Mutating a two-helix minibinder against a Clostridium DUF6075 protein

The target is a DUF6075 family protein from Clostridium, possibly a single domain of it: MIYEENQEKLIFGGNTAMEFLDAEHEELFKNLIERDNTSNGDNERKAFFYIIAGNNELYSQIDKIYNFTVNRIILDNYIQGKIMLSGGTSRMLYLAHHLYNGFSFKRINKDMEDRDLSINDVFSGLDVNGYKVCTNALHIRFGRMK

The starting binder has 66 residues: QREALEEEMEEAVEEFLEQADELIKELEKASSGKGSAEEERKIRARLAEIFGRNFKKFEEILKRLQ

Predicted complex (target, then binder):
């Protein structure tokens, strides 16, 4: 259980509690983790679901984004533009895919390279909540967030 | 060696989080009407810089752990 609101943080140690924007973000994240049966050490999926749960437009489309029967991203829907995205949510979802497995469009097809975003591009077009979500997703993926 | 790299990653991530949190708080203040559009643009540019640099660093350390 998170003791703090969206302003308190525990930054140190291997036992740092995962921080969320609010109670809804935490509830939605836990729902995705439970639905997927994500293992506790799967930092790739945790970072992925953390980003999606942190934005209601992305969360509402989770079944277009992820297949819970086979526990994998529905990559064809992303590539074919079937997910409704804004400038902000497109950046958040791109980062989520990259944190999940190192995704880039050019790895699928070199002719799609112009669709790739640099990390600089991702982080130059977010709102405050987007920055908070994406910062913490990096912590989950690369740090010792529990 | 592996333990040293894991500690290096943890320290790098924590330093990044401190820098990012500070800039995000500045962005919140600027967007709440006390700053200018130019101040917001500068803060966003700084955020993009530290994110880009640190993400590259995290990926480099991760490769060394593998």
């Amino acid at each position: 259980m998170i003791y703090e609101e969206n302003q308190e943080k525990l930054i140190f140690g291997g036992n740092t509690a995962m921080e969320f924007l609010d109670a809804e973000h935490e509830e939605l994240f836990k729902n995705l983790i439970e639905r997927d049966n994500t293992s506790n050490g799967d930092n790739e999926r945790k970072a992925f679901f953390y980003i999606i749960a942190g934005n209601n437009e992305l969360y509402s489309q989770i079944d277009k984004i992820y297949n819970f029967t086979v526990n994998r991203i529905i990559l064809d829907n992303y590539i074919q533009g079937k997910i409704m995205l804004s400038g902000g949510t497109s950046r958040m979802l791109y980062l989520a895919h990259h944190l999940y497995n190192g995704f880039s469009f050019k790895r699928i097809n070199k002719d799609m390279e112009d669709r790739d975003l640099s990390i600089n591009d991702v982080f130059s077009g977010l709102d405050v909540n987007g920055y908070k979500v994406c910062t913490n997703a990096l912590h989950i993926r690369f740090g010792r967030m529990k | 060696q592996r333990e040293a790299l894991e500690e290096e990653m943890e320290e790098a991530v924590e330093e990044f989080l401190e820098q990012a949190d500070e800039l995000i708080k500045e962005l919140e203040k600027a967007s709440s009407g006390k700053g200018s559009a130019e101040e917001e643009r500068k803060i966003r540019a700084r955020l993009a810089e530290i994110f880009g640099r640190n993400f590259k660093k995290f990926e480099e350390i991760l490769k060394r752990l593998q």

The site is mostly helical. It offers hydrophobic side chains, including the target's L99, I119, F123, V128, Y131, L138 and F142, alongside polar ones such as H98, T135, H139, K132 and R141. Both binder helices lie against it.

Every structure and effect described here is a prediction, and none rests on a binding measurement. Each design is made from the template, the best design so far, and compared with it. Mutations are always in the binder. Residues numbered above 66 belong to the target, and lower ones to the binder unless stated otherwise.

The first design is V13L, in the first helix, where valine rests against the target's H139, F142 and G143. Computed binding goes up, and this becomes the template. Leucine keeps H139 and F142 but leaves G143, while F51 loses touch with T135. The longer side chain may fit the two rings better, though the contacts show no obvious gain.

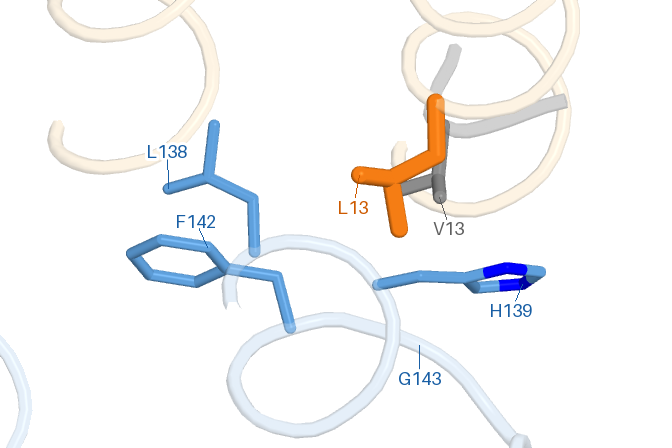
V13L near the target's H139, F142 and G143, with the old side chain gray, the new one orange and target residues blue. Each close-up shows one of several predicted models, with close polar atoms joined by dashes; a bond that most other predictions lack is treated as absent in the text.

Next is L13Y/F51H/F58L. L13 lies on H139 and F142; on the second helix, F51 meets I119, F123 and L138, and F58 meets F142. The design comes out far behind in the prediction, with no reliable placement on the target. Polar histidine may suit that hydrophobic patch poorly, but any of the three mutations could be responsible.

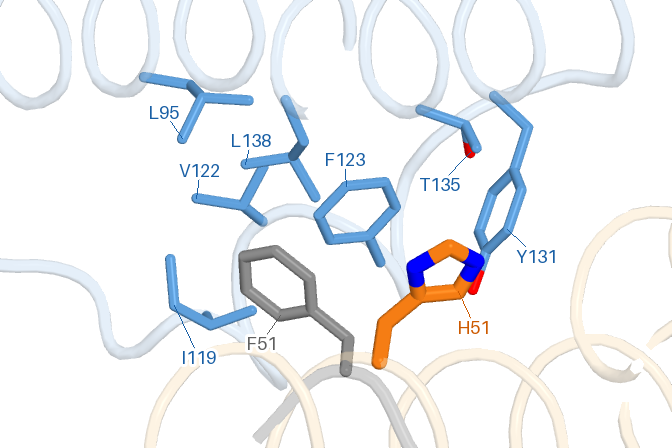
F51H with the target's I119, F123, Y131 and L138.

L13W/R44L/A48K changes the same leucine, an arginine that touches S124 and Y131 and hydrogen-bonds to the L126 backbone, and an alanine against F123 and S124. Computed binding drops steeply, and no dependable complex emerges. Tryptophan and lysine may crowd their sites, and leucine cannot make arginine's hydrogen bond; these effects are not separated here.

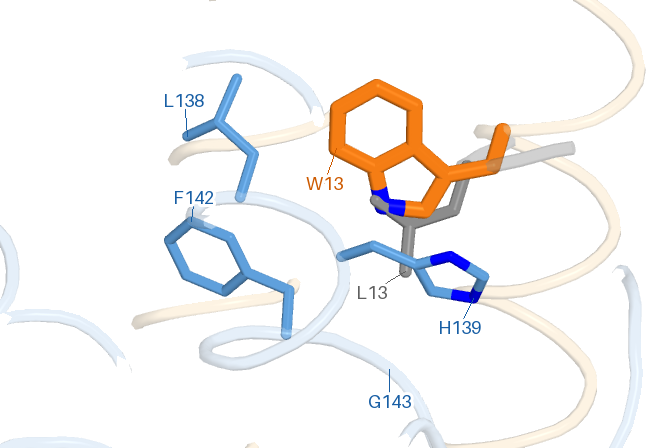
L13W, laid onto the template's pose, by the target's H139 and F142.

I24M replaces a first-helix isoleucine nestled against Y131 and K132. This design falls far behind in the prediction, and its position on the target is uncertain. Both residues are hydrophobic, so shape probably matters: flexible methionine may not reproduce the fit of a compact, branched side chain.

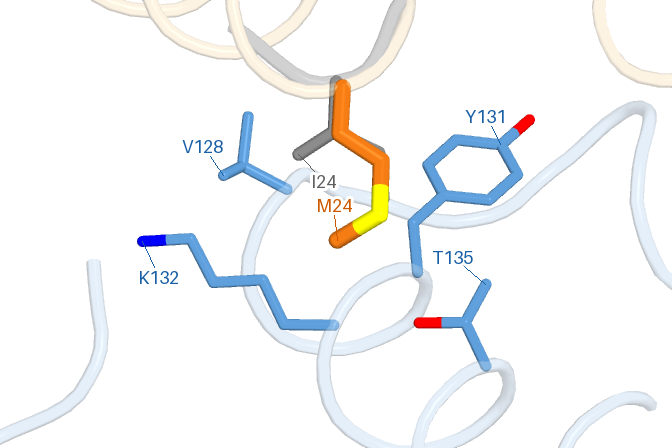
I24M, overlaid on the template's pose, beside the target's Y131 and K132.

R44L is then tried alone, removing the arginine that reaches S124, Y131 and the L126 backbone. Computed binding goes down sharply, leaving no trustworthy binding mode. Losing the hydrogen bond is the likely cause, and this mutation could by itself account for the preceding triple mutant's result.

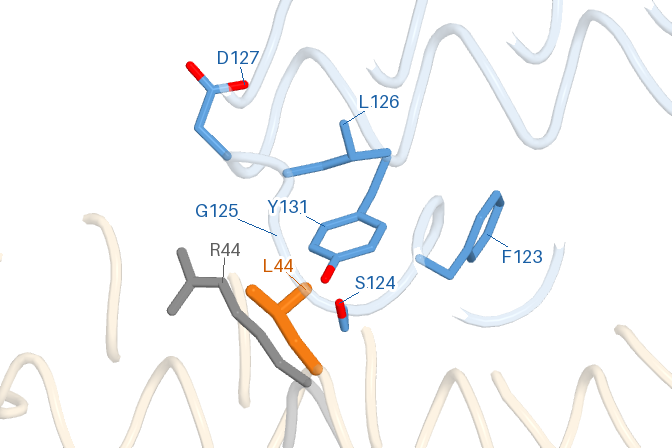
R44L, placed on the template's pose, near the target's S124, L126 and Y131.

E14M alters a first-helix glutamate that only grazes the target's G13. The prediction is essentially level, so the template stays. Methionine does settle against the target's I11, but this peripheral contact apparently adds little.

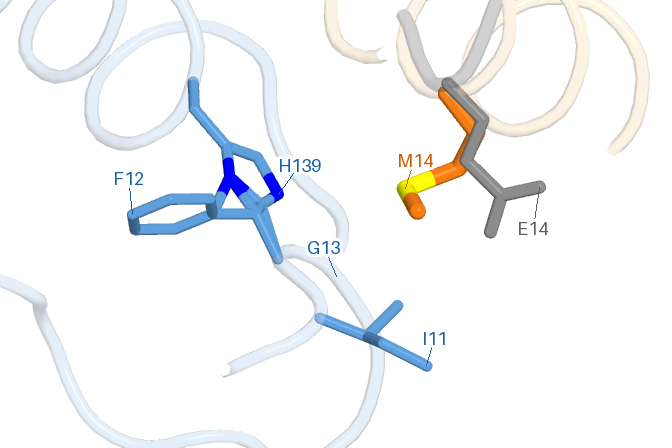
E14M beside the target's I11, F12 and G13.

In E40I/G52S/F58M, all on the second helix, E40 has no lasting target contact, G52 brushes N120, and F58 lies on F142. Computed binding falls a long way. I40 remains clear of the target, S52 skims I119, and M58 still reaches F142. These contacts do not explain the drop, though losing the aromatic ring at 58 is one possibility.

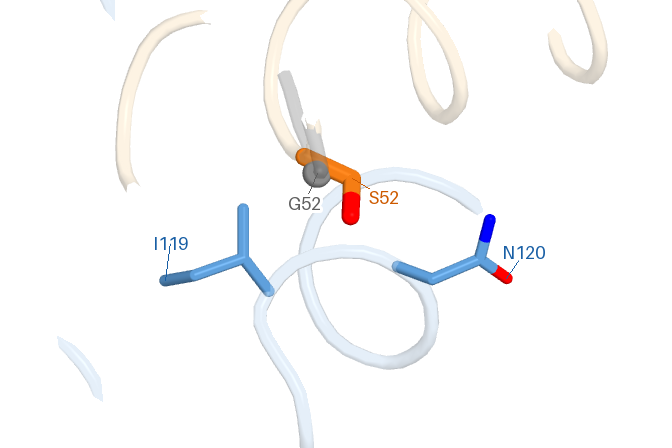
G52S next to the target's I119 and N120.

F51M replaces the phenylalanine set against I119, F123 and L138. It comes out ahead in the prediction and becomes the template. Methionine keeps F123 and trades the others for Y131, C134 and T135; elsewhere, E10 gains a salt bridge with R144 and E59 gains packing against F142. A flexible hydrophobic chain probably reaches into this recess more easily than a rigid ring.

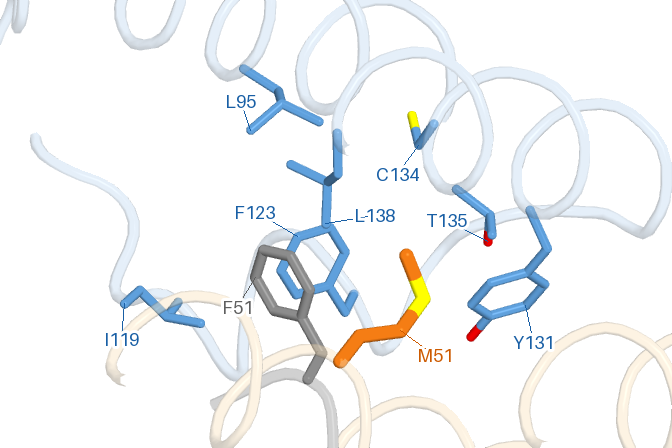
F51M among the target's F123, Y131, C134 and T135.

D21N/R44Q/L62D changes an aspartate with no regular partner, the arginine bonded to the L126 backbone, and a leucine resting on F142. Computed binding rises, and all three mutations are carried forward. N21 lightly touches T135, Q44 preserves the backbone hydrogen bond, and D62 forms a salt bridge with R141 while staying against F142. The new charge pair is a plausible benefit, but no mutation can be credited individually. Set beside R44L, the result suggests that position 44 needs a hydrogen-bonding side chain and can do without the charge.

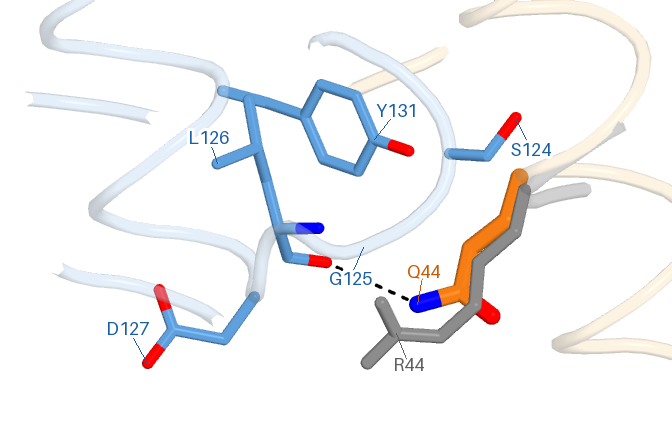
R44Q near the target's S124, L126 and Y131.

F16W enlarges the first-helix ring that sits on T135 and L138. The design lands far behind in the prediction, without a convincing docked structure. Tryptophan is probably too large for the space phenylalanine fills.

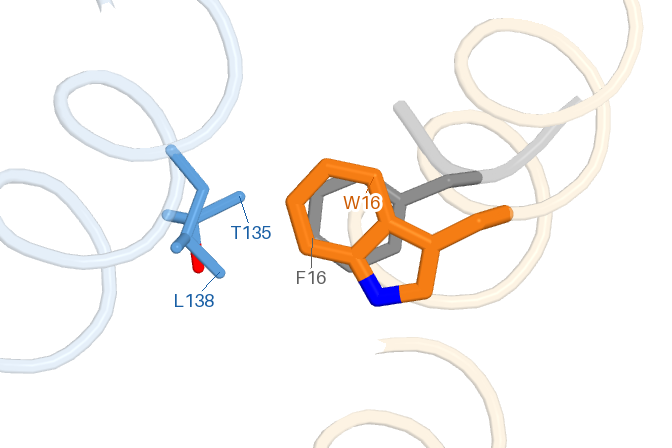
F16W with the target's T135 and L138.

E26Q neutralizes a first-helix glutamate that has no consistent contact with the target. Computed binding hardly moves, and the template is kept. Glutamine also stays off the target, so this charge seems unimportant.

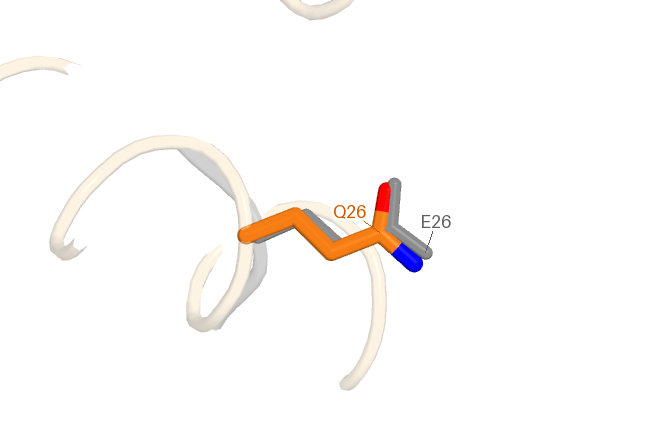
E26Q, with no target residue close enough to draw.

E18P puts proline in the first helix, replacing another glutamate without a stable target partner. It comes out about even in the prediction and is not adopted. Proline makes no lasting contact either. Because it usually disrupts helices, this apparent tolerance deserves caution.

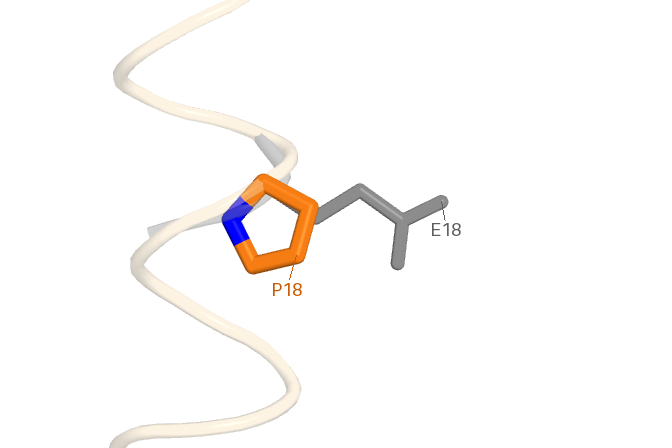
E18P, with no target residue near enough to show.

A20L enlarges a first-helix alanine that just reaches T135. Down goes computed binding, by a wide margin, and the binder has no well-defined position. A faint contact need not mean spare room: leucine may push against the target or the binder's other helix.

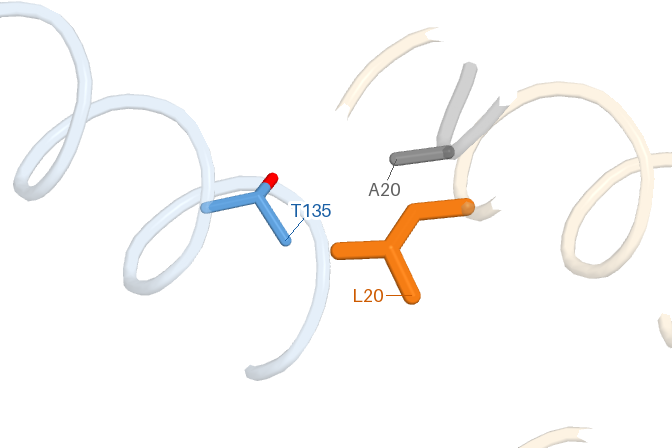
A20L beside the target's T135.

L17H/G52W/F55Q affects both helices. L17 lies on the target's F12 and H139, G52 grazes I119 and F123, and F55 is surrounded by H98, L99, I119, F123, L138 and F142. The design is far behind in the prediction, with no credible pose. Two hydrophobic residues turn polar and a glycine becomes very bulky, so several causes are plausible.

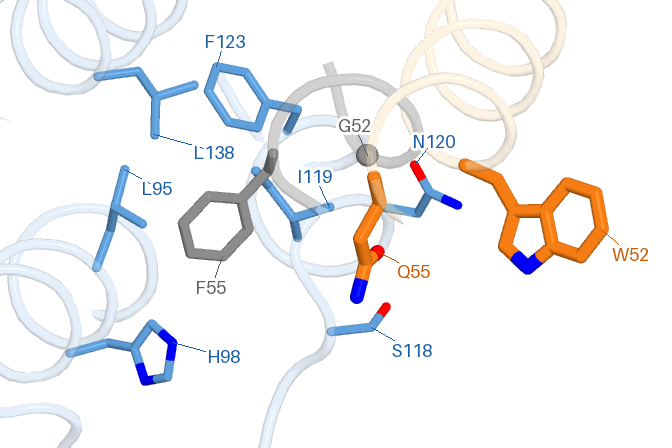
F55Q and G52W near the target's H98, I119, F123 and L138.

N21L/L47V/F55D replaces the asparagine skimming T135, a leucine on Y131, and F55 in that same pocket. Computed binding goes far down, and no reliable arrangement is found. Burying aspartate among hydrophobic residues should be costly, although the other mutations may contribute.

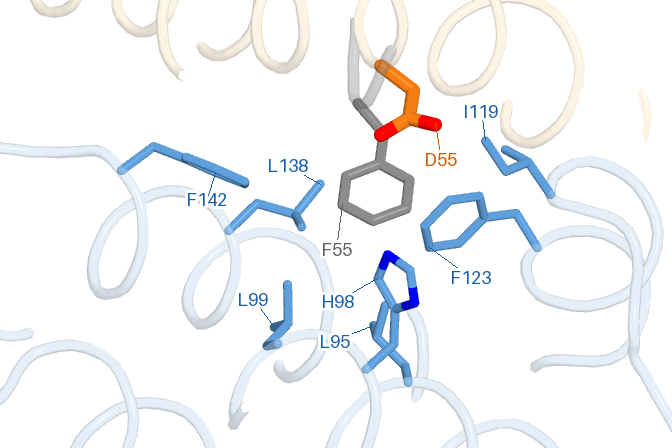
F55D, superimposed on the template's pose, among the target's H98, L99, I119, F123, L138 and F142.

L65G removes a side chain near the binder's C terminus that has no persistent target contact. Computed binding is about unchanged, and the template stands. Glycine is equally uninvolved, and a new contact between F58 and L138 brings no evident benefit.

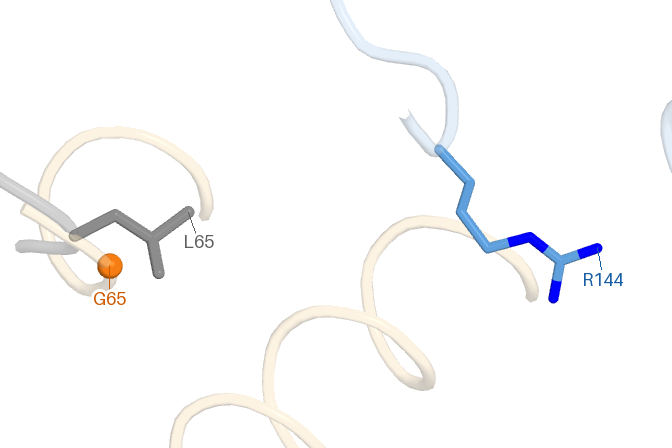
L65G near the target's R144.

F58A strips away the ring that lies against F142. In the prediction it comes out far behind, with its placement unresolved. This single mutation suggests that the ring supports the interface, directly or by bracing the binder's helices, and fits the poor results of the designs containing F58L and F58M.

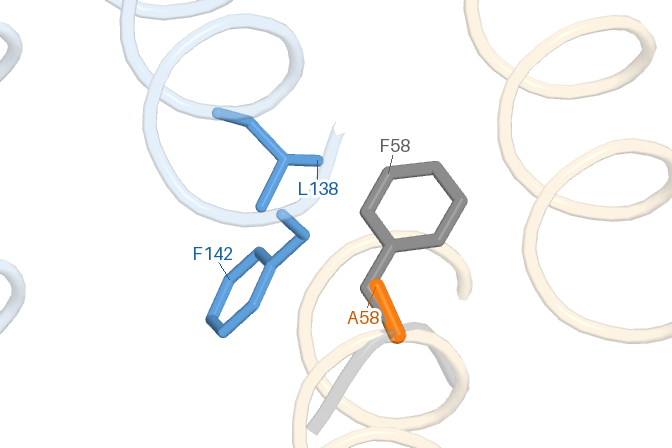
F58A with the target's L138 and F142.

The best design overall is V13L/D21N/R44Q/F51M/L62D. It comes out far ahead of the start in the prediction, with a confidently modelled interface: QREALEEEMEEALEEFLEQANELIKELEKASSGKGSAEEERKIQARLAEIMGRNFKKFEEIDKRLQ

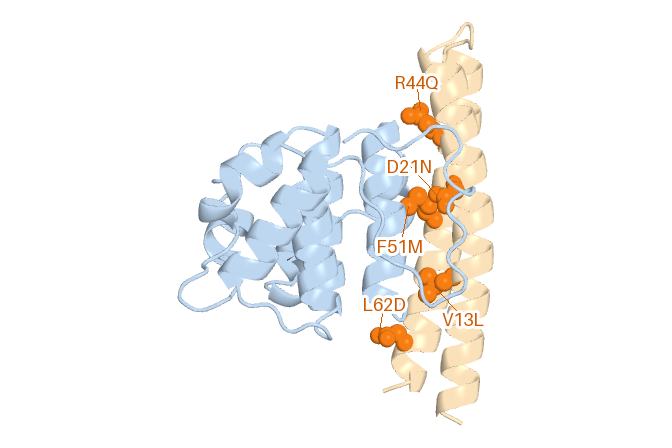
The final complex, with the target pale blue, the binder pale orange and side chains that differ from the start as orange spheres.

For this target, the predictions favor a hydrophobic face with closely matched side-chain shapes. On the first helix, that means leucine at 13 against H139 and F142, phenylalanine at 16 on T135 and L138, small alanine at 20, and isoleucine at 24 against Y131 and K132. On the second, it means methionine at 51 reaching toward C134 and phenylalanine at 58 on F142. F55 also appears central, though it is only ever mutated in combination.

Around this face, the predictions favor polar partners: a hydrogen-bond donor at 44 for the L126 backbone and, less certainly, aspartate at 62 for R141. The modelled salt bridges from E6 to R144 and E28 to K132, and the hydrogen bond from E59 to H98, are untested. Positions 14, 18, 26 and 65 tolerate the mutations tried. The predictions argue against extra bulk at 16 or 20, methionine at 24, leucine at 44, loss of the ring at 58 and, more tentatively, large aromatics at 13 or polar residues at 51 and 55.